# Side-chain swaps in a minibinder against an Actinomyces alpha/beta hydrolase

The target is alpha/beta hydrolase fold-3 from Actinomyces.

Target sequence: MGNASNVDDERCLLVLPGLNYPAQLPGLYLPMRALSLEGWKVFHGQWELADLSAPERRAAVSEAAAEFVCRTAGAGRRLIMAKSLGTLAAGCAADHAIPAVWVTPLLRDDRCVRDIARSSAPALLVAGSRDWAWDDAAARRTGKRRLQLGTCDHALLTGDWREEVEMLEVLTSAVADFARDFTCVNSGV

Starting binder sequence: MPETVTVRYNGREVEGTQLRFEADDDGSFYFSEIDARVGDEVLRFFRPERRISRGQWVTTYLIVAD

Backbone model:
């Protein structure tokens, strides 16, 4: 029975996939790998939701996020990184004040926008200029930091592989910096 | 005692050991905690399963590396 699992140096990351963008694709895998190498314990979601309605998809995403919260109640630091459909976890992040990186967030879903905006925790919204799910007015209403990934579309693609590699590095670096800057727990308290 | 169960990982079925199983009173929600070997690693799978309609279930996995 080790005390280390409940000390405030335990850092837990939740990675939530999109509908057709599993955690093993580069836009999630590379940031996940970067944080794992820095000592984060990584939980990643896996699901097959294509045949479900939108409310059912939202319920499934919420279920996965709730399970993460349950399993990490004693963690000193928690971070959520989610892509597209996975950004429907924003309600859970807000309810538990968990910092988040929302990649290609569903900004045309009013509930998603409200949940991002109401969170007291830091968040970073990331998308390219050709992302169909991006709504600039909605992003501004959230009051959260924003990062544009060049001309990437919703799949983080531009059609130029060198540019795509560059944008993945920008994304990965931004997630690593966000995790360092915005999830630190003051253990001196 | 530990039951052998199958989980899905990256589109493949893998065999694991069920460490914990819970069910709600009306049979509409199950939860499993499973260890499965994938390559050289043992991964922990948390698997909530929820009934969403007659004959339709949603299974989600929360998978922990390390």
């Amino acid at each position: 029975m080790g005390n280390a699992s409940n000390v405030d140096d335990e850092r837990c990351l939740l990675v939530l996939p999109g509908l057709n963008y599993p955690a093993q694709l580069p836009g999630l895998y590379l940031p996940m790998r970067a944080l794992s190498l820095e000592g984060w314990k990584v939980f990643h979601g896996q699901w097959e939701l294509a045949d479900l309605s939108a409310p059912e998809r939202r319920a499934a995403v919420s279920e996965a996020a709730a399970e993460f919260v349950c399993r990490t109640a004693g963690a000193g630091r928690r971070l959520i990184m989610a892509k597209s459909l996975g950004t429907l976890a924003a309600g859970c992040a807000a309810d538990h004040a968990i910092p988040a990186v929302w990649v290609t967030p569903l900004l045309r879903d009013d509930r998603c926008v409200r949940d991002i905006a109401r969170s007291s925790a830091p968040a970073l919204l990331v998308a390219g200029s050709r992302d169909w799910a991006w709504d600039d007015a909605a992003a501004r209403r959230t009051g959260k930091r924003r990062l544009q990934l060049g001309t990437c579309d919703h799949a983080l693609l531009t059609g130029d592989w060198r540019e795509e590699v560059e944008m993945l590095e920008v994304l990965t670096s931004a997630v690593a910096d966000f995790a360092r800057d915005f999830t630190c727990v003051n253990s001196g308290v | 005692m530990p039951e052998t169960v199958t989980v899905r990982y990256n589109g493949r079925e893998v065999e694991g050991t069920q460490l914990r199983f819970e069910a709600d009173d009306d049979g509409s929600f199950y939860f499993s905690e499973i260890d499965a070997r994938v390559g050289d690693e043992v991964l922990r799978f948390f698997r909530p399963e929820r009934r969403i309609s007659r004959g339709q279930w949603v299974t989600t996995y929360l998978i922990v590396a390390d």

All structures and binding changes here are computed rather than measured, and reflect how a prediction rates each variant's interface.

## Tyr9 to Glu

Swapping the binder's Tyr9 to Glu is predicted to diminish binding sharply. Tyr9, on the first strand, only grazes the target's Gln24, His44 and Gln46, yet with Glu the binder cannot be placed reliably. Such light contacts do not explain the loss, though the ring may support the binder's own fold. The starting design remains the template, the best design so far, on which the next swap is made.

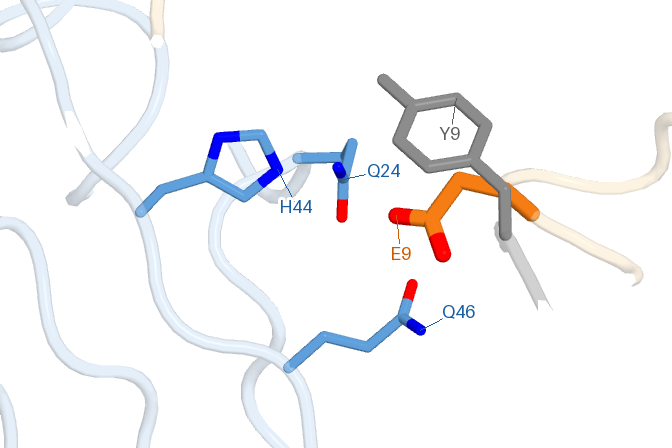
Tyr9 to Glu, laid onto the earlier design's pose near target Gln24, His44 and Gln46, with the old side chain gray, the new one orange and target residues blue. Only one of the repeated predictions is pictured each time, with dashes for its possible hydrogen bonds; the description keeps to bonds found in a majority of the models.

## Phe29 to Arg

With Phe29 changed to Arg, the binder is predicted to bind better. The Phe on strand 3 hardly reaches Glu63, on a target helix, whereas Arg forms a salt bridge with it. A long, positively charged side chain probably suits this acidic spot better than a neutral ring. This variant becomes the template.

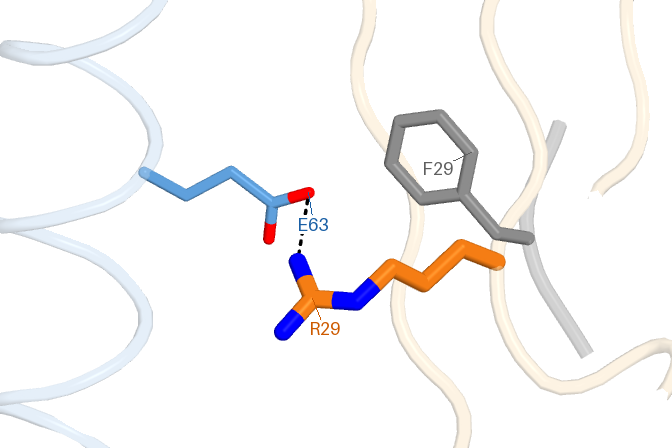
Phe29 to Arg, shown with the target's Glu63.

## Phe46 to Val

The Phe46 to Val variant scores far below the template. Phe46, on strand 4, rests against Glu67 and Arg71 of the target helix. Val still touches both, and the binder's Glu33 gains a salt bridge to Arg71, so the contacts alone do not account for the drop. A broad ring may cover these long side chains in a way that small, branched Val cannot. Phe46 stays.

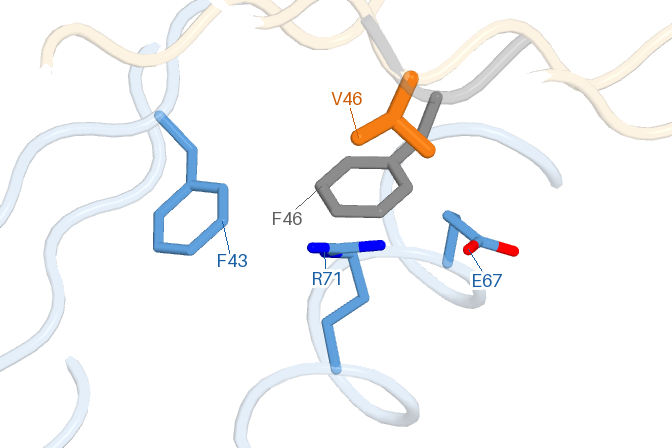
Phe46 to Val, with target Phe43, Glu67 and Arg71.

## Thr60 to Val and Leu62 to Phe

Making Thr60 to Val and Leu62 to Phe together on strand 5 has a strongly negative predicted effect. Thr60 touches the target's Trp47 and Ala60, and Val keeps only Trp47. Leu62 nestles among target Phe43, Glu67 and Phe68, while Phe meets Leu14, Ala64 and Glu67.

Other contacts shift too. The binder's Phe46 leaves target Glu67 and Arg71 for Phe43, and its Glu22 pairs with Arg71. This suggests that the binder sits differently, but this variant cannot tell which swap is responsible. Neither is carried forward.

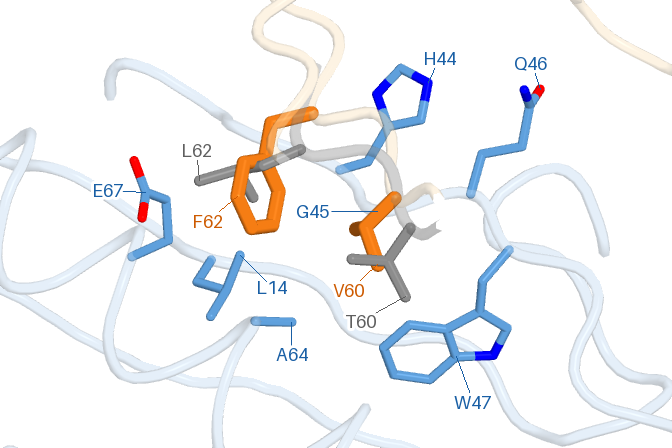
Thr60 to Val and Leu62 to Phe, with target residues including Leu14, Trp47, Ala64 and Glu67.

## Glu49 to Arg

The binder's Glu49 to Arg swap is predicted to be deleterious. Neither side chain at this strand 4 position makes a lasting contact with the target, so the interface offers no direct explanation. The charge reversal might disturb interactions within the binder. The template keeps Glu49.

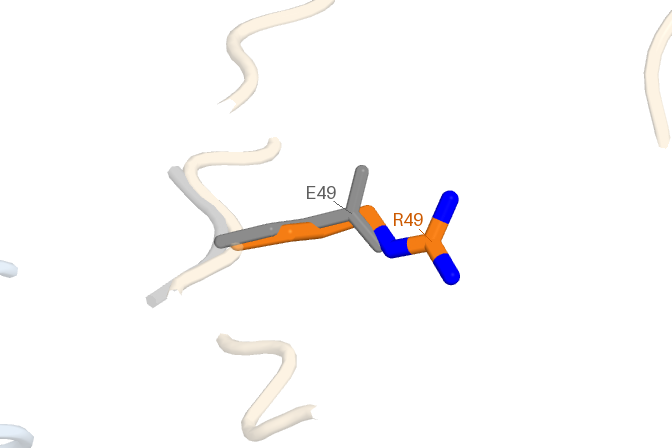
Glu49 to Arg, with no target residue near enough to draw.

## Leu62 to Phe

On its own, Leu62 to Phe is predicted to bind far worse. Leu62 fits between Phe43 on a target strand and Glu67 and Phe68 on the helix, and with Phe the model finds no dependable binding arrangement. The space appears too tight for a rigid aromatic ring. This swap would be enough to account for the earlier double variant's decline, and Leu62 is retained.

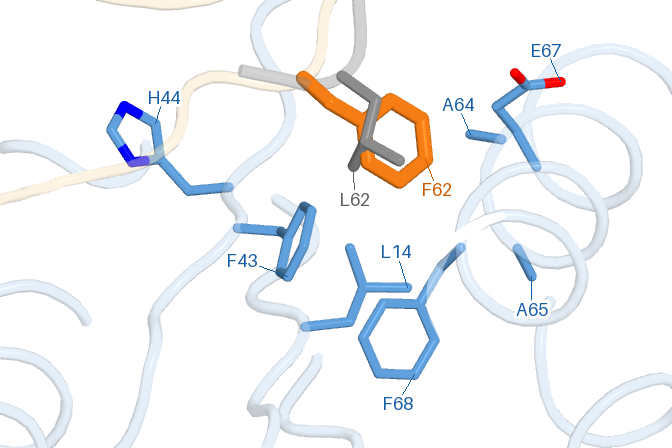
Leu62 to Phe among target residues including Leu14, Phe43, Glu67 and Phe68.

## Phe46 to Ala

Trimming the binder's Phe46 to Ala is predicted to be highly deleterious. A lone methyl group offers little to replace the ring's contact with target Glu67 and Arg71, and the modelled complex becomes uncertain. As with Val, the likely problem is too little surface laid against the helix. The template is unchanged.

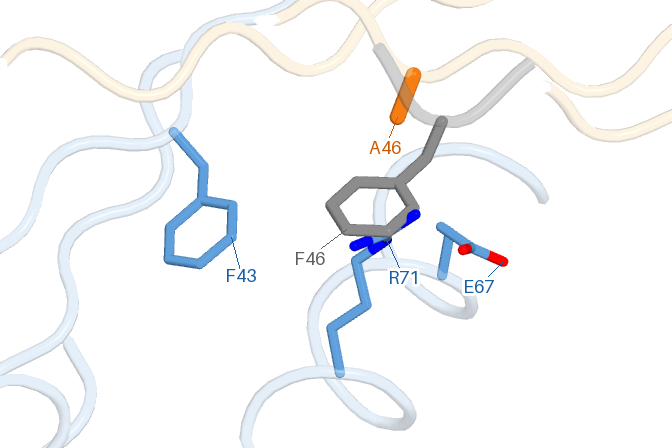
Phe46 to Ala beside target Phe43, Glu67 and Arg71.

## Phe46 to Glu

For Phe46 to Glu, the predicted effect is strongly negative, and no trustworthy docking emerges. Glu could in principle pair with the target's Arg71, but it would also bring a negative charge near Glu67. Together with Val and Ala, it suggests that the position needs the broad, nonpolar face of the ring. Phe46 stays in place.

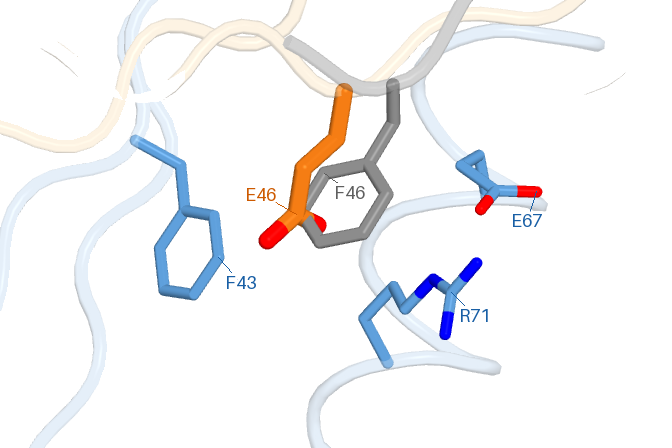
Phe46 to Glu, with the target's Phe43, Glu67 and Arg71.

## Ala65 to Tyr

Replacing the binder's Ala65 with Tyr scores below the template. In the template, this residue at the end of strand 5 only brushes target Val42. Tyr65 makes a backbone hydrogen bond with Val42, but the binder's Phe46 loses touch with target Glu67. That bond needs no particular side chain, and Ala makes it in the starting design, so the added bulk may simply unsettle the fit elsewhere. Ala65 is kept.

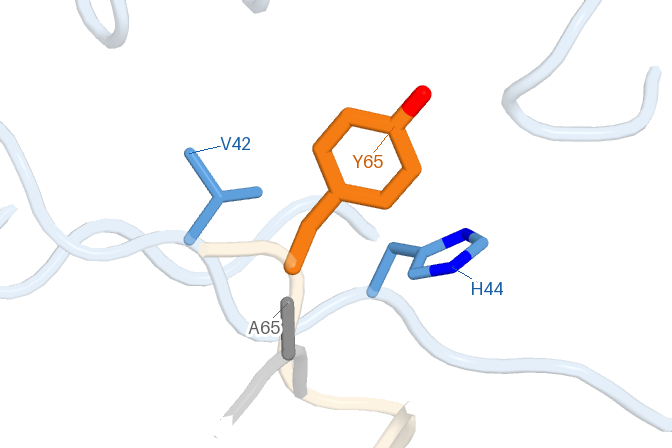
Ala65 to Tyr next to target Val42 and His44.

## Arg50 to Leu

Changing Arg50 to Leu on strand 4 is predicted to diminish binding greatly. Arg50, which forms a salt bridge with target Glu63 in the starting design, lies only loosely against Ala59 and Glu63 in the template. Leu retains just the faint Ala59 contact.

The binder's Arg29 gains a salt bridge to target Glu67 and its Ala65 a backbone bond to Val42, while Phe46 loses Glu67. A positive charge near this acidic helix may matter more than Arg50's light contacts imply. The swap is dropped.

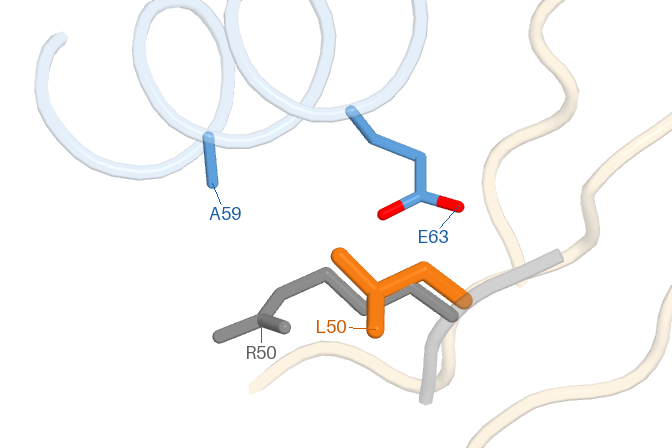
Arg50 to Leu, with target Ala59 and Glu63.

## Pro48 to Met

The Pro48 to Met swap is predicted to boost binding. In the template, Pro48 on strand 4 has no persistent contact with the target. Met reaches Glu63, Ala64 and Glu67 on the target helix, and the binder's Glu33 gains a salt bridge with Arg71.

The flexible, nonpolar chain probably fills a gap over Ala64 and the carbon stems of the two glutamates. Removing a proline may also make the strand more regular. Met48 joins Arg29 in the template.

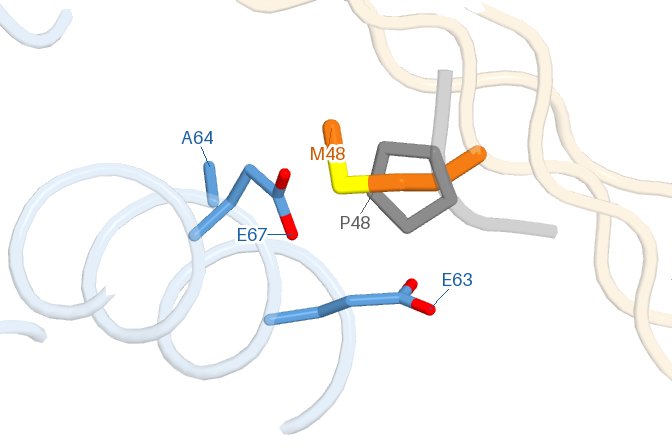
Pro48 to Met alongside target Glu63, Ala64 and Glu67.

## Val64 to Ala

Shortening the binder's Val64 to Ala is predicted to be neutral. Val64, on strand 5, leans against the target's Lys41 and Phe43, and Ala holds on to Phe43 alone. The Lys41 contact therefore seems to contribute little. With no clear gain, the template keeps Val64.

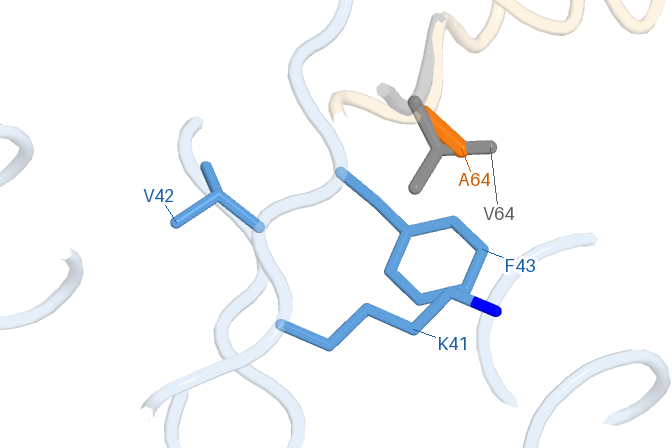
Val64 to Ala, with target Lys41, Val42 and Phe43.

## Arg20 to His and Val58 to Ile

A variant combining Arg20 to His with Val58 to Ile scores about level with the template. On strand 2, His removes a positive charge close to the target's Arg71 and makes no consistent contact of its own. On strand 5, Ile keeps Val58's contact with target Leu52 and adds Glu56.

The binder's Arg50 also settles against target Glu63, while Met48 loses Ala64. The two swaps may each matter little, or they may offset one another. Neither is adopted.

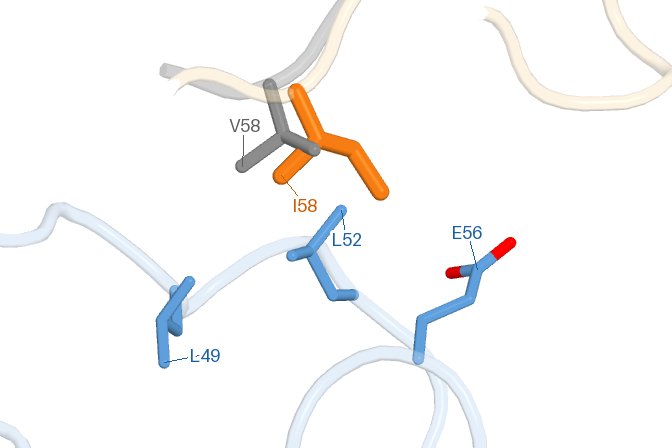
Val58 to Ile near target Leu49, Leu52 and Glu56.

## Leu62 to Tyr

With Leu62 swapped to Tyr, the binder is predicted to bind much worse. Leu's contacts with target Phe43, Glu67 and Phe68 give way to a complex that cannot be modelled with confidence. Tyr has the bulk of Phe plus a hydroxyl that is costly to bury, and both results point to a space too small for an aromatic ring. Leu62 remains.

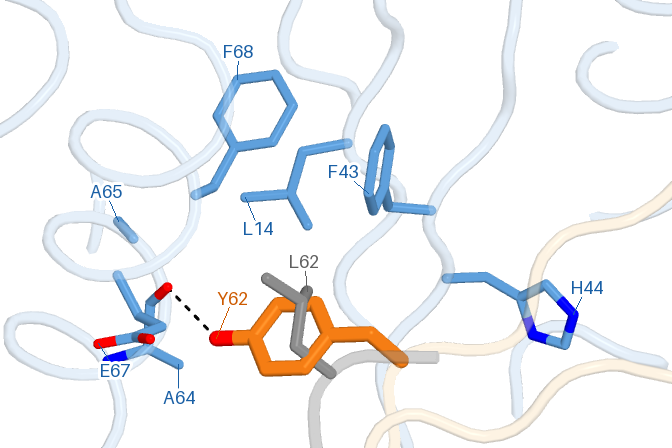
Leu62 to Tyr, with target residues including Leu14, Phe43, Glu67 and Phe68.

## Thr60 to Val and Val64 to Ala

Pairing Thr60 to Val with Val64 to Ala is predicted to be beneficial. Binder position 60 trades its contact with target Trp47 for Ala60 and Ala64 on the helix. Binder position 64 again keeps target Phe43 and gives up Lys41, and Met48 loses its contact with target Ala64.

Since Val64 to Ala alone is predicted to be neutral on the same template, Val60 is the likelier source of the gain, although it is never tried singly. Val resembles Thr in shape but has a methyl in place of the hydroxyl, which should suit two alanines. Its earlier poor showing comes in the company of Phe62. Both swaps enter the template.

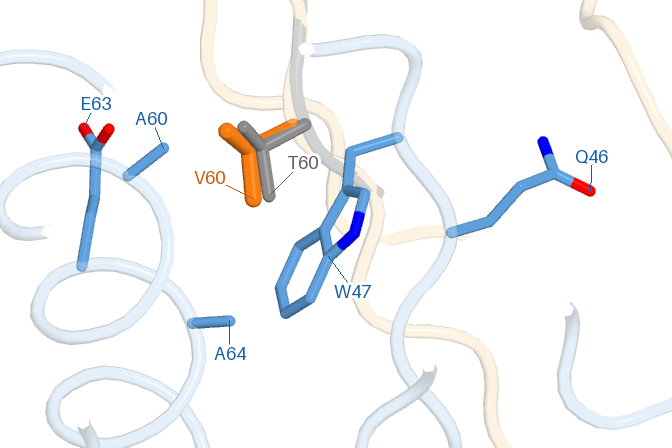
Thr60 to Val, with target residues including Trp47, Ala60 and Ala64.

## Val14 to Ile

The binder's Val14 to Ile swap leaves predicted binding essentially unchanged. Neither residue at this strand 2 position engages the target in a sustained way, so an extra carbon has little to add. The template keeps Val14.

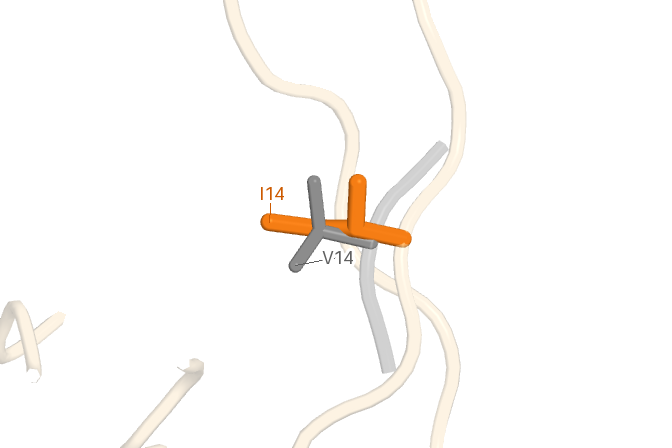
Val14 to Ile, with no target residue close enough to appear.

## The resulting design

The best design carries Phe29 to Arg, Pro48 to Met, Thr60 to Val and Val64 to Ala. It is predicted to bind far better than the starting design, and its interface is modelled with confidence.

Final binder sequence: MPETVTVRYNGREVEGTQLRFEADDDGSRYFSEIDARVGDEVLRFFRMERRISRGQWVTVYLIAAD

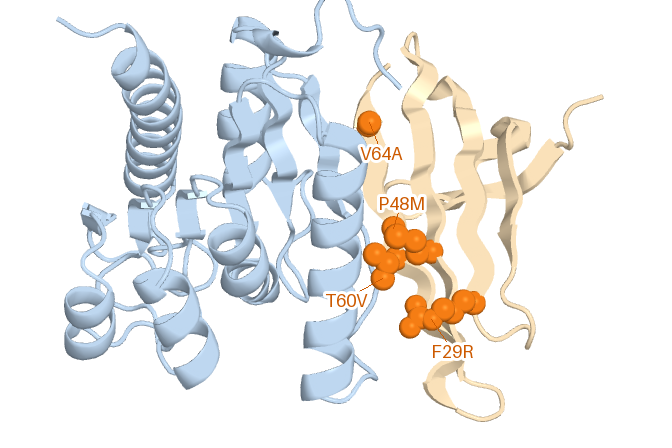
The whole final complex, with the target pale blue, the binder pale orange and the side chains that differ from the start as orange spheres.

## What this target wants from a binder

The predictions favor a binder that pairs one strand with the target's sheet and lays side chains over the adjoining helix. Binder Tyr61, Ile63 and Ala65 make backbone hydrogen bonds with target Gln46, His44 and Val42, respectively, and binder Arg8 and Asn10 add bonds to Gln46.

Against the helix, the favored binder side chains are nonpolar and matched to the space: a broad Phe at 46, a flexible Met at 48, Leu at 62 and probably a small Val at 60. Either Val or Ala serves at 64. Complementary charges surround this patch, with binder Arg29 meeting target Glu63 and binder Glu33 meeting target Arg71.

The predictions disfavor aromatic rings at binder position 62, small or acidic residues at 46, and Tyr at 65. They also favor keeping the binder's Tyr9, Glu49 and Arg50, even though these touch the target lightly or not at all.